# Fitting a nanobody to the helices of a STAS domain protein

A surface that mixes oily and charged side chains poses an awkward problem. A binder can gain by covering the nonpolar parts, but in doing so it strips water from nearby charges, which then need new partners. The site here, on a STAS domain-containing protein from Chelatococcus, was such a surface: mostly helical, with alanines and aromatic rings alongside glutamates and an arginine.

A script made replacements in a nanobody, and each mutant was compared with the baseline, the best design up to that point. All the structures and binding outcomes were predicted by computer, and none was measured.

Target sequence: MTGLSLTETTPDATILDVDLSGVEMTRLSALYLAINTAKDVLAVHCATSSGAVEDLLGFEVERLSFMLAAVQEEATHRLPNDLTERRARADIIARWGLECGQWRWVADGVKAANAA

Starting nanobody: QVQLVESGGGSVQAGGSLRLSCAASGNRFRFYYMGWFRQGPGKEREGVASISGVTGRTYYTDSVKGRFTISQDNAKNTIYLQMNSLKPEDTAMYFCAGSSRPPPMGLDPDDYNYWGRGTQVTVSS

Here is the predicted structure of the unmutated complex.
Amino acid sequence: MTGLSLTETTPDATILDVDLSGVEMTRLSALYLAINTAKDVLAVHCATSSGAVEDLLGFEVERLSFMLAAVQEEATHRLPNDLTERRARADIIARWGLECGQWRWVADGVKAANAA
Amino acid sequence: QVQLVESGGGSVQAGGSLRLSCAASGNRFRFYYMGWFRQGPGKEREGVASISGVTGRTYYTDSVKGRFTISQDNAKNTIYLQMNSLKPEDTAMYFCAGSSRPPPMGLDPDDYNYWGRGTQVTVSS
């Protein structure tokens, strides 16, 4: 019996089974935080593991990282409608930049928060 | 070890078409983004088109919009560039590139960390 088929849940098969285009910006921000928190927990355990456990945890960390990229792309693609959405979008962009160690992206988030 | 291999380059008369392909060999890891870049004689390398392996979203430089189409094979780390209505100005070495880091999507070559050797495209008037 094959327990889990990972090929049907890989990024190539449309990384998300859920269409993010209809998700409100503040809910995208909440989603980003939730996924990032889960990824960080798994990454800590991956770093102290070896063999098959390390491989499985590493795969899940990568998959969650792809989900974060999808959330960030959706937020960046949209124009915010009001101040609340502008701040939520900017938070995602800045957090993505900080998580990836990319200071240019953090600066982009700050600019997005200050722009109209 | 990841290697990007371009193919499909060549010589064509203005108004003609070419289709470039780029396959990642020895790589089971999917790139976040893949794209095509080009470098003409005496010029800096510039972005042409990119595609997200995450969402399928595409970006194009202004000079190729409506003429070039980037696409990808969802089952593999392979991308294509269909180049129609070619102009002498499109003459360049075309490079396939991939990003294993999750930058904001775009056409900045500094955001791509895997590069092919390039394939020459020559458009004669």

Numbering runs sequentially along each chain, without an antibody scheme. In the starting model, the nanobody's CDR1 loop lay against the target's Phe66, CDR2 met its Ala69, Ala70, Glu73, Glu74 and His77, and CDR3 reached its Trp96, Arg104 and Trp105.

## The Glu73 helix and Arg104

The first mutant, Val54Leu in CDR2, left predicted affinity about the same. Valine had rested on the target's Phe66, Ala69 and Ala70, and leucine exchanged Ala70 for Leu16 as the nanobody shifted. CDR3 gained contacts, but the binder's Arg30 left the target's Phe66, so gains and losses may have cancelled. Valine stayed.

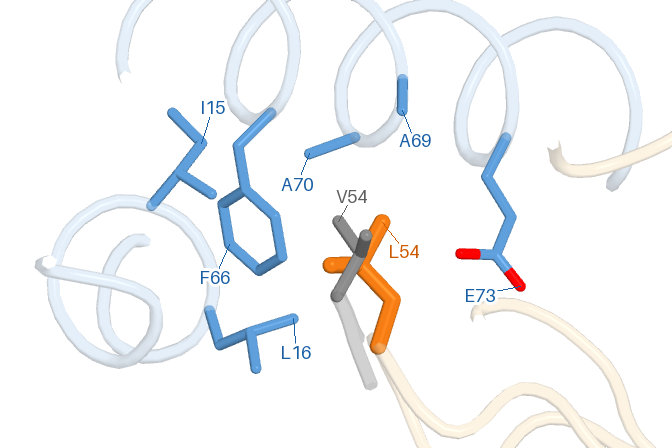
Val54Leu, with the old side chain in gray, the new one in orange and target residues, including Leu16, Phe66, Ala69 and Ala70, in blue. Throughout, dashed lines are the polar contacts of just the one model drawn; a bond that most other predictions lack is treated as absent in the text.

With Ser52Leu, predicted affinity decreased. The serine hydroxyl had formed a hydrogen bond to the target's Glu73, which leucine cannot do. The mutant could not be placed reliably on the target, so the lost bond was only a likely explanation.

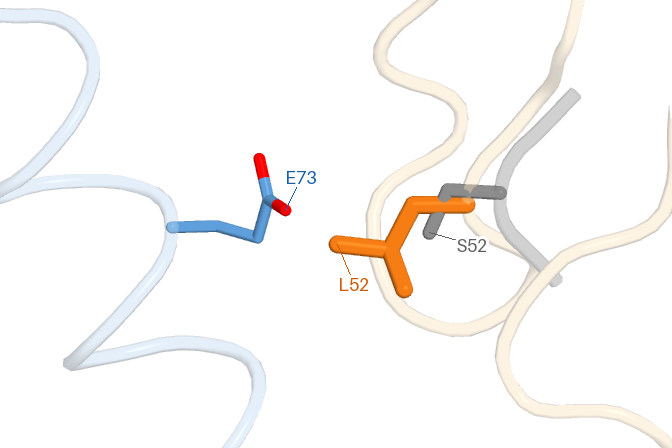
Ser52Leu beside the target's Glu73.

Asp111Arg in CDR3 also lowered predicted affinity. Aspartate had made a salt bridge with the target's Arg104. No dependable model of the complex emerged, but reversing the charge plausibly turned attraction into repulsion.

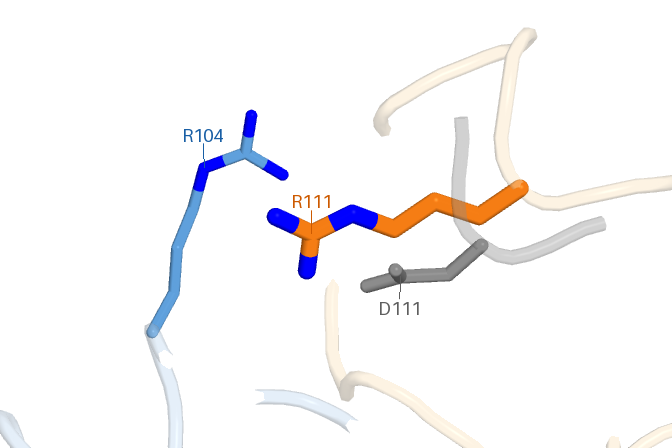
Asp111Arg and the target's Arg104.

Back in CDR2, Val54Trp decreased predicted affinity. Its binding geometry was uncertain. Since leucine had been tolerated here, the much larger indole was perhaps too bulky for valine's place against the target's Phe66, Ala69 and Ala70.

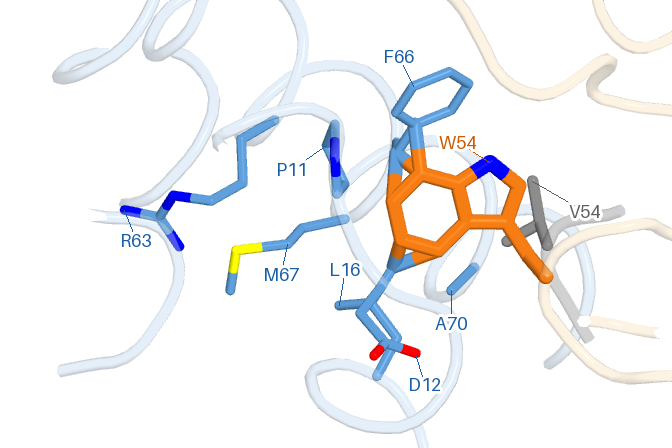
Val54Trp among target residues including Leu16, Phe66, Met67 and Ala70.

Val54His, Pro104Ile and Asp111Glu came together, and predicted affinity fell. The original residues had touched the target's Phe66 patch, Trp105 and Arg104, respectively. Glutamate preserved the negative charge, but with no clear bound arrangement, none of the replacements could be blamed or cleared.

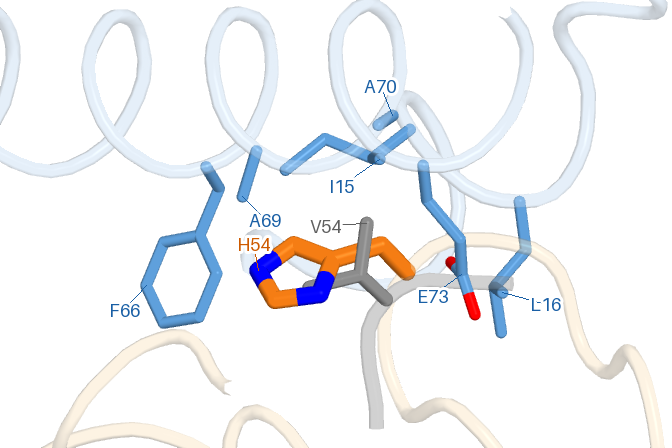
Val54His near the target's Phe66, Ala69, Ala70 and Glu73.

## Aromatic patches and their charged neighbours

The combination of Tyr32Asp, Pro103Val and Asp108Thr reduced predicted affinity. Tyrosine had covered the target's Phe66 and Ala69, proline had leaned on its Trp105, and aspartate had only grazed its Arg104. Putting a carboxylate beside a nonpolar patch could have been costly, although the complex was unresolved and the other replacements may have mattered too.

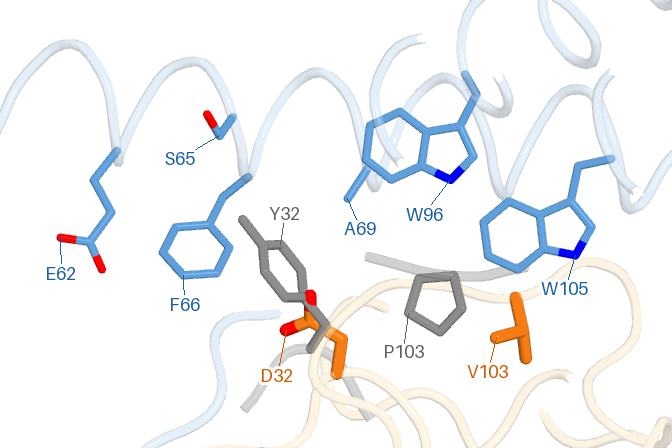
Tyr32Asp and Pro103Val with the target's Phe66, Ala69, Trp96 and Trp105.

Pro103Arg made little difference to predicted affinity and was not kept. The nanobody moved, and proline's contact with the target's Trp105 gave way to glancing encounters with Trp96, Cys100 and Gln102. The binder's Val54 also left the target's Ala69. The contacts did not explain why these losses were tolerated.

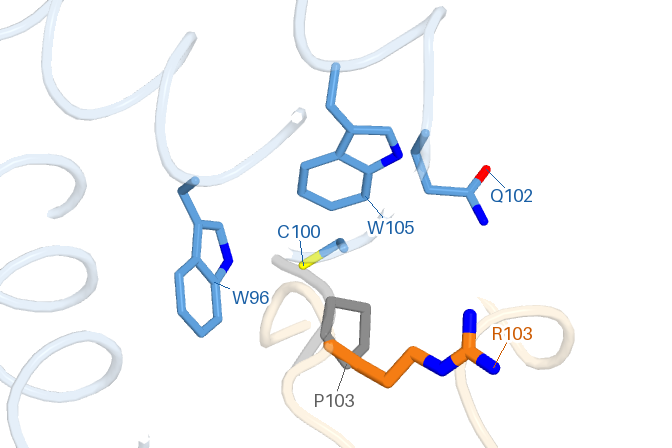
Pro103Arg near the target's Trp96, Cys100, Gln102 and Trp105.

Ser52Arg brought a decrease in predicted affinity. Arginine might seem a natural partner for the target's Glu73, yet no convincing complex formed. Both leucine and arginine had now fared worse than serine, suggesting that this position needed a side chain small enough to fit beside the carboxylate.

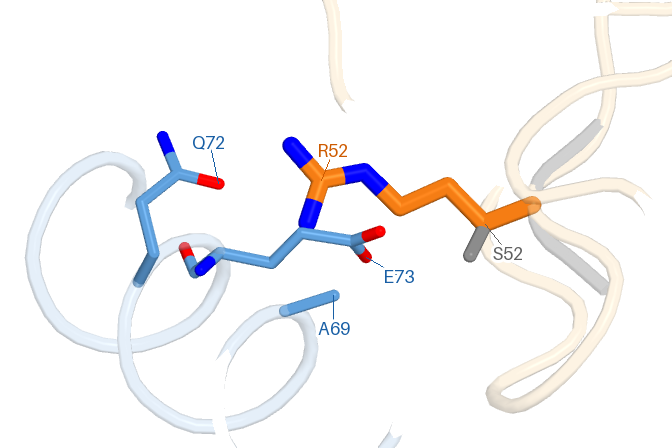
Ser52Arg, laid onto the earlier design's pose, with the target's Ala69, Gln72 and Glu73.

When Arg30Met, Arg57Thr and Arg101Tyr were combined, predicted affinity dropped. Arg30 and Arg57 had formed salt bridges with the target's Asp12 and Glu74, respectively, while Arg101 had merely brushed its Gln102. Removing those charge pairs was a possible cause, but the mutant's placement was too uncertain to tell.

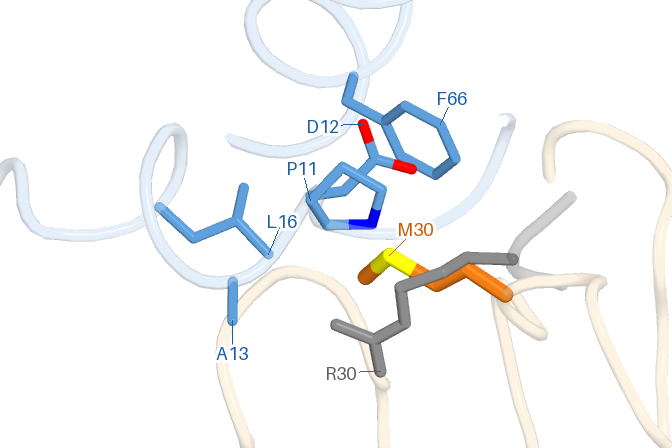
Arg30Met with the target's Pro11, Asp12, Leu16 and Phe66.

## Along the helix from Phe66 to His77

Arg57Tyr increased predicted affinity and became the baseline. Arginine had paired with the target's Glu74 and both touched and hydrogen-bonded to its His77. Tyrosine lay against both residues and hydrogen-bonded to Glu74, so a broad ring with a polar tip may have suited them better than a charge. As the nanobody resettled, its Pro102 reached the target's Glu73 and its Asp111 bonded to the target's Trp105, while its Tyr33 lost a hydrogen bond to Glu73.

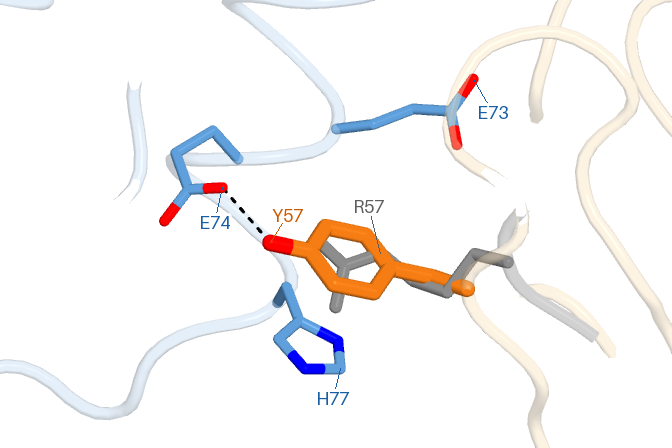
Arg57Tyr beside the target's Glu73, Glu74 and His77.

On this baseline, Tyr32Phe, Tyr57His and Pro103Ala together lowered predicted affinity. Each trimmed a residue that had touched the target, at Phe66, at Glu74 and His77, and at Trp105, respectively. Histidine may have lacked tyrosine's reach, but there was no trustworthy structure to check.

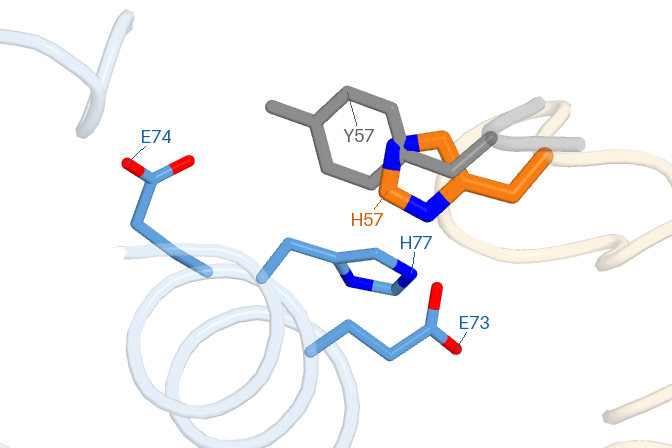
Tyr57His with the target's Glu73, Glu74 and His77.

After Thr55Asn, predicted affinity decreased as well. Threonine had nestled against the target's Ala70 and Glu73 while hydrogen-bonding to the latter. Asparagine can also donate hydrogen bonds, but it lacks threonine's methyl group and compact branching. That may have spoiled the fit, though its position remained undefined.

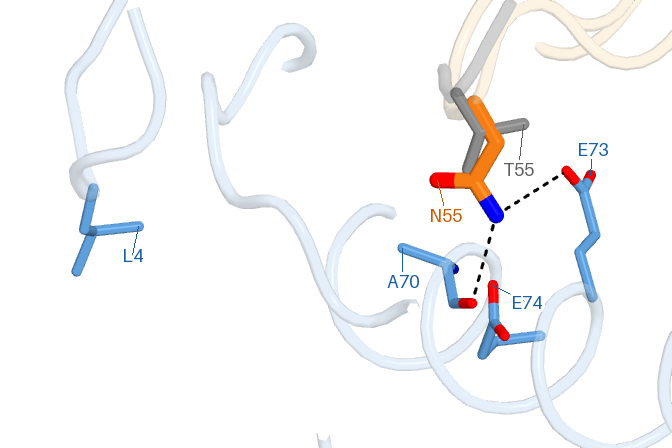
Thr55Asn near the target's Leu4, Ala70, Glu73 and Glu74.

Val54Leu was then tried again, and this time predicted affinity rose. In this baseline valine touched only the target's Ala70, whereas leucine settled on Ala69 as the nanobody shifted. The same replacement had been neutral alongside Arg57, so Tyr57 had perhaps positioned the loop to make use of a longer side chain. Leu54 was carried forward.

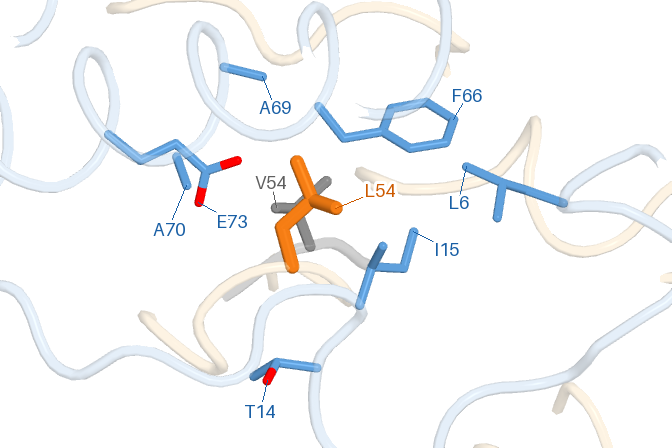
Val54Leu among target residues including Phe66, Ala69, Ala70 and Glu73.

Tyr32Phe alone left predicted affinity essentially unchanged. Tyrosine had lain against the target's Phe66, and phenylalanine found no consistent partner. The binder's Leu54 picked up the target's Ala70, possibly compensating. The baseline kept tyrosine.

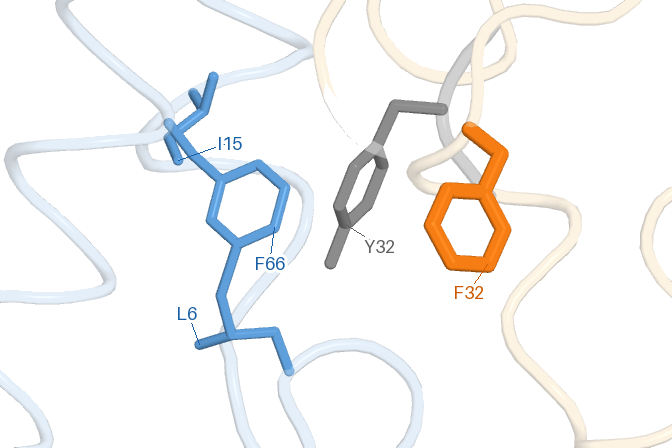
Tyr32Phe with the target's Leu6, Ile15 and Phe66.

## Around Glu73 and Trp96

Pro102Ile in CDR3 raised predicted affinity and joined the baseline. Both residues touched the target's Ala69, Glu73 and Trp96 and made a backbone hydrogen bond to Trp96, so their partners alone did not explain the gain. Opening the proline ring may have allowed better seating. In the shifted complex, the binder's Leu54, Tyr57 and Tyr59 gained contact with the target's Ala70, Glu73 and His77, respectively, while its Arg101 withdrew from the target's Trp96 and Cys100.

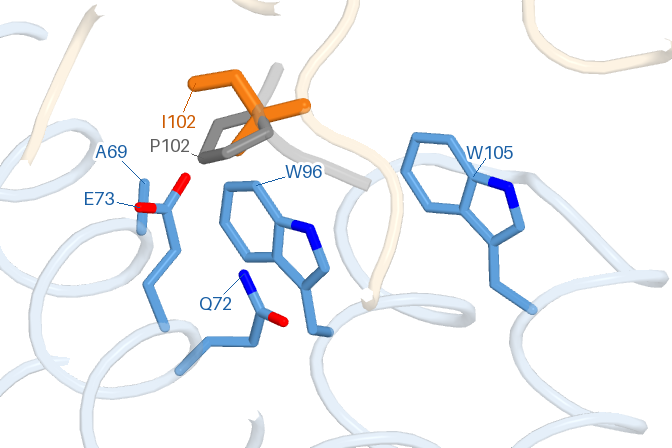
Pro102Ile near the target's Ala69, Glu73, Trp96 and Trp105.

With Tyr32Phe, Tyr33Phe and Asp108Glu together, predicted affinity increased, and all were kept. Position 32 traded the target's Pro11 for Leu6 while staying on Phe66. Tyr33 had regained its hydrogen bond to the target's Glu73 in the baseline; phenylalanine kept only the packing, and the binder's Tyr59 now bonded to that carboxylate. Glu108 lay against the target's Arg104, where aspartate had by then formed a salt bridge.

The nanobody also shifted, bringing its Arg101 onto the target's Gln102 and away from the like-charged Arg104, although its Asp110 and Asp111 gave up some contact. Reduced repulsion and a substitute partner for Glu73 may have helped. Tyr32Phe had been neutral on an earlier baseline, and no single replacement could be credited.

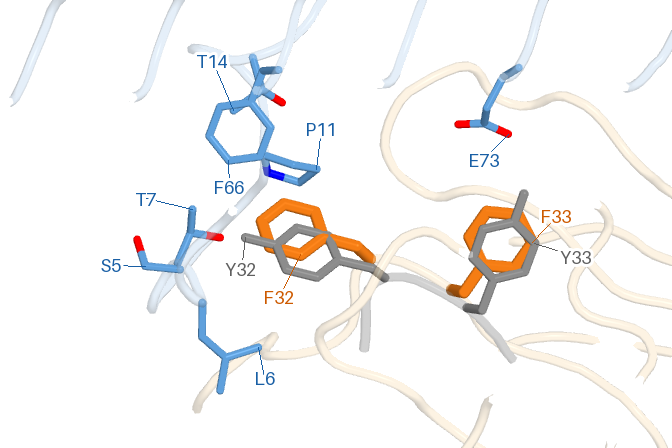
Tyr32Phe and Tyr33Phe with target residues including Leu6, Pro11, Phe66 and Glu73.

## The whole interface

That mutant was the best design overall, carrying Tyr32Phe, Tyr33Phe, Val54Leu, Arg57Tyr, Pro102Ile and Asp108Glu. Its predicted affinity was far higher than the starting nanobody's, although confidence in the modelled interface was only moderate.

Final nanobody: QVQLVESGGGSVQAGGSLRLSCAASGNRFRFFFMGWFRQGPGKEREGVASISGLTGYTYYTDSVKGRFTISQDNAKNTIYLQMNSLKPEDTAMYFCAGSSRIPPMGLEPDDYNYWGRGTQVTVSS

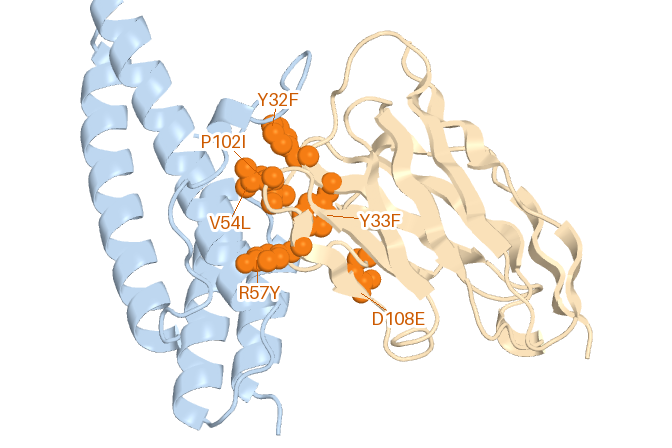
The final complex, with the target in pale blue, the binder in pale orange and the side chains that differ from the start as orange spheres.

The predictions favored a binder that surrounded the target's Glu73 with hydroxyl groups, from Ser52, Thr55 and Tyr59, and covered the neighbouring surface with nonpolar side chains. They preferred medium-sized aliphatic residues at binder positions 54 and 102, over the target's Ala69 and Ala70, and tyrosine at 57, across its Glu74 and His77. The best design also kept aromatic rings at 32 and 33, prolines at 103 and 104 against the target's Trp105, and Asp111 opposite its Arg104, though position 103 tolerated arginine.

The predictions disfavored large side chains at binder position 52, tryptophan at 54, asparagine at 55 and arginine at 111. Overall, they favored modest adjustments to packing that left the target's charged groups with suitable polar partners.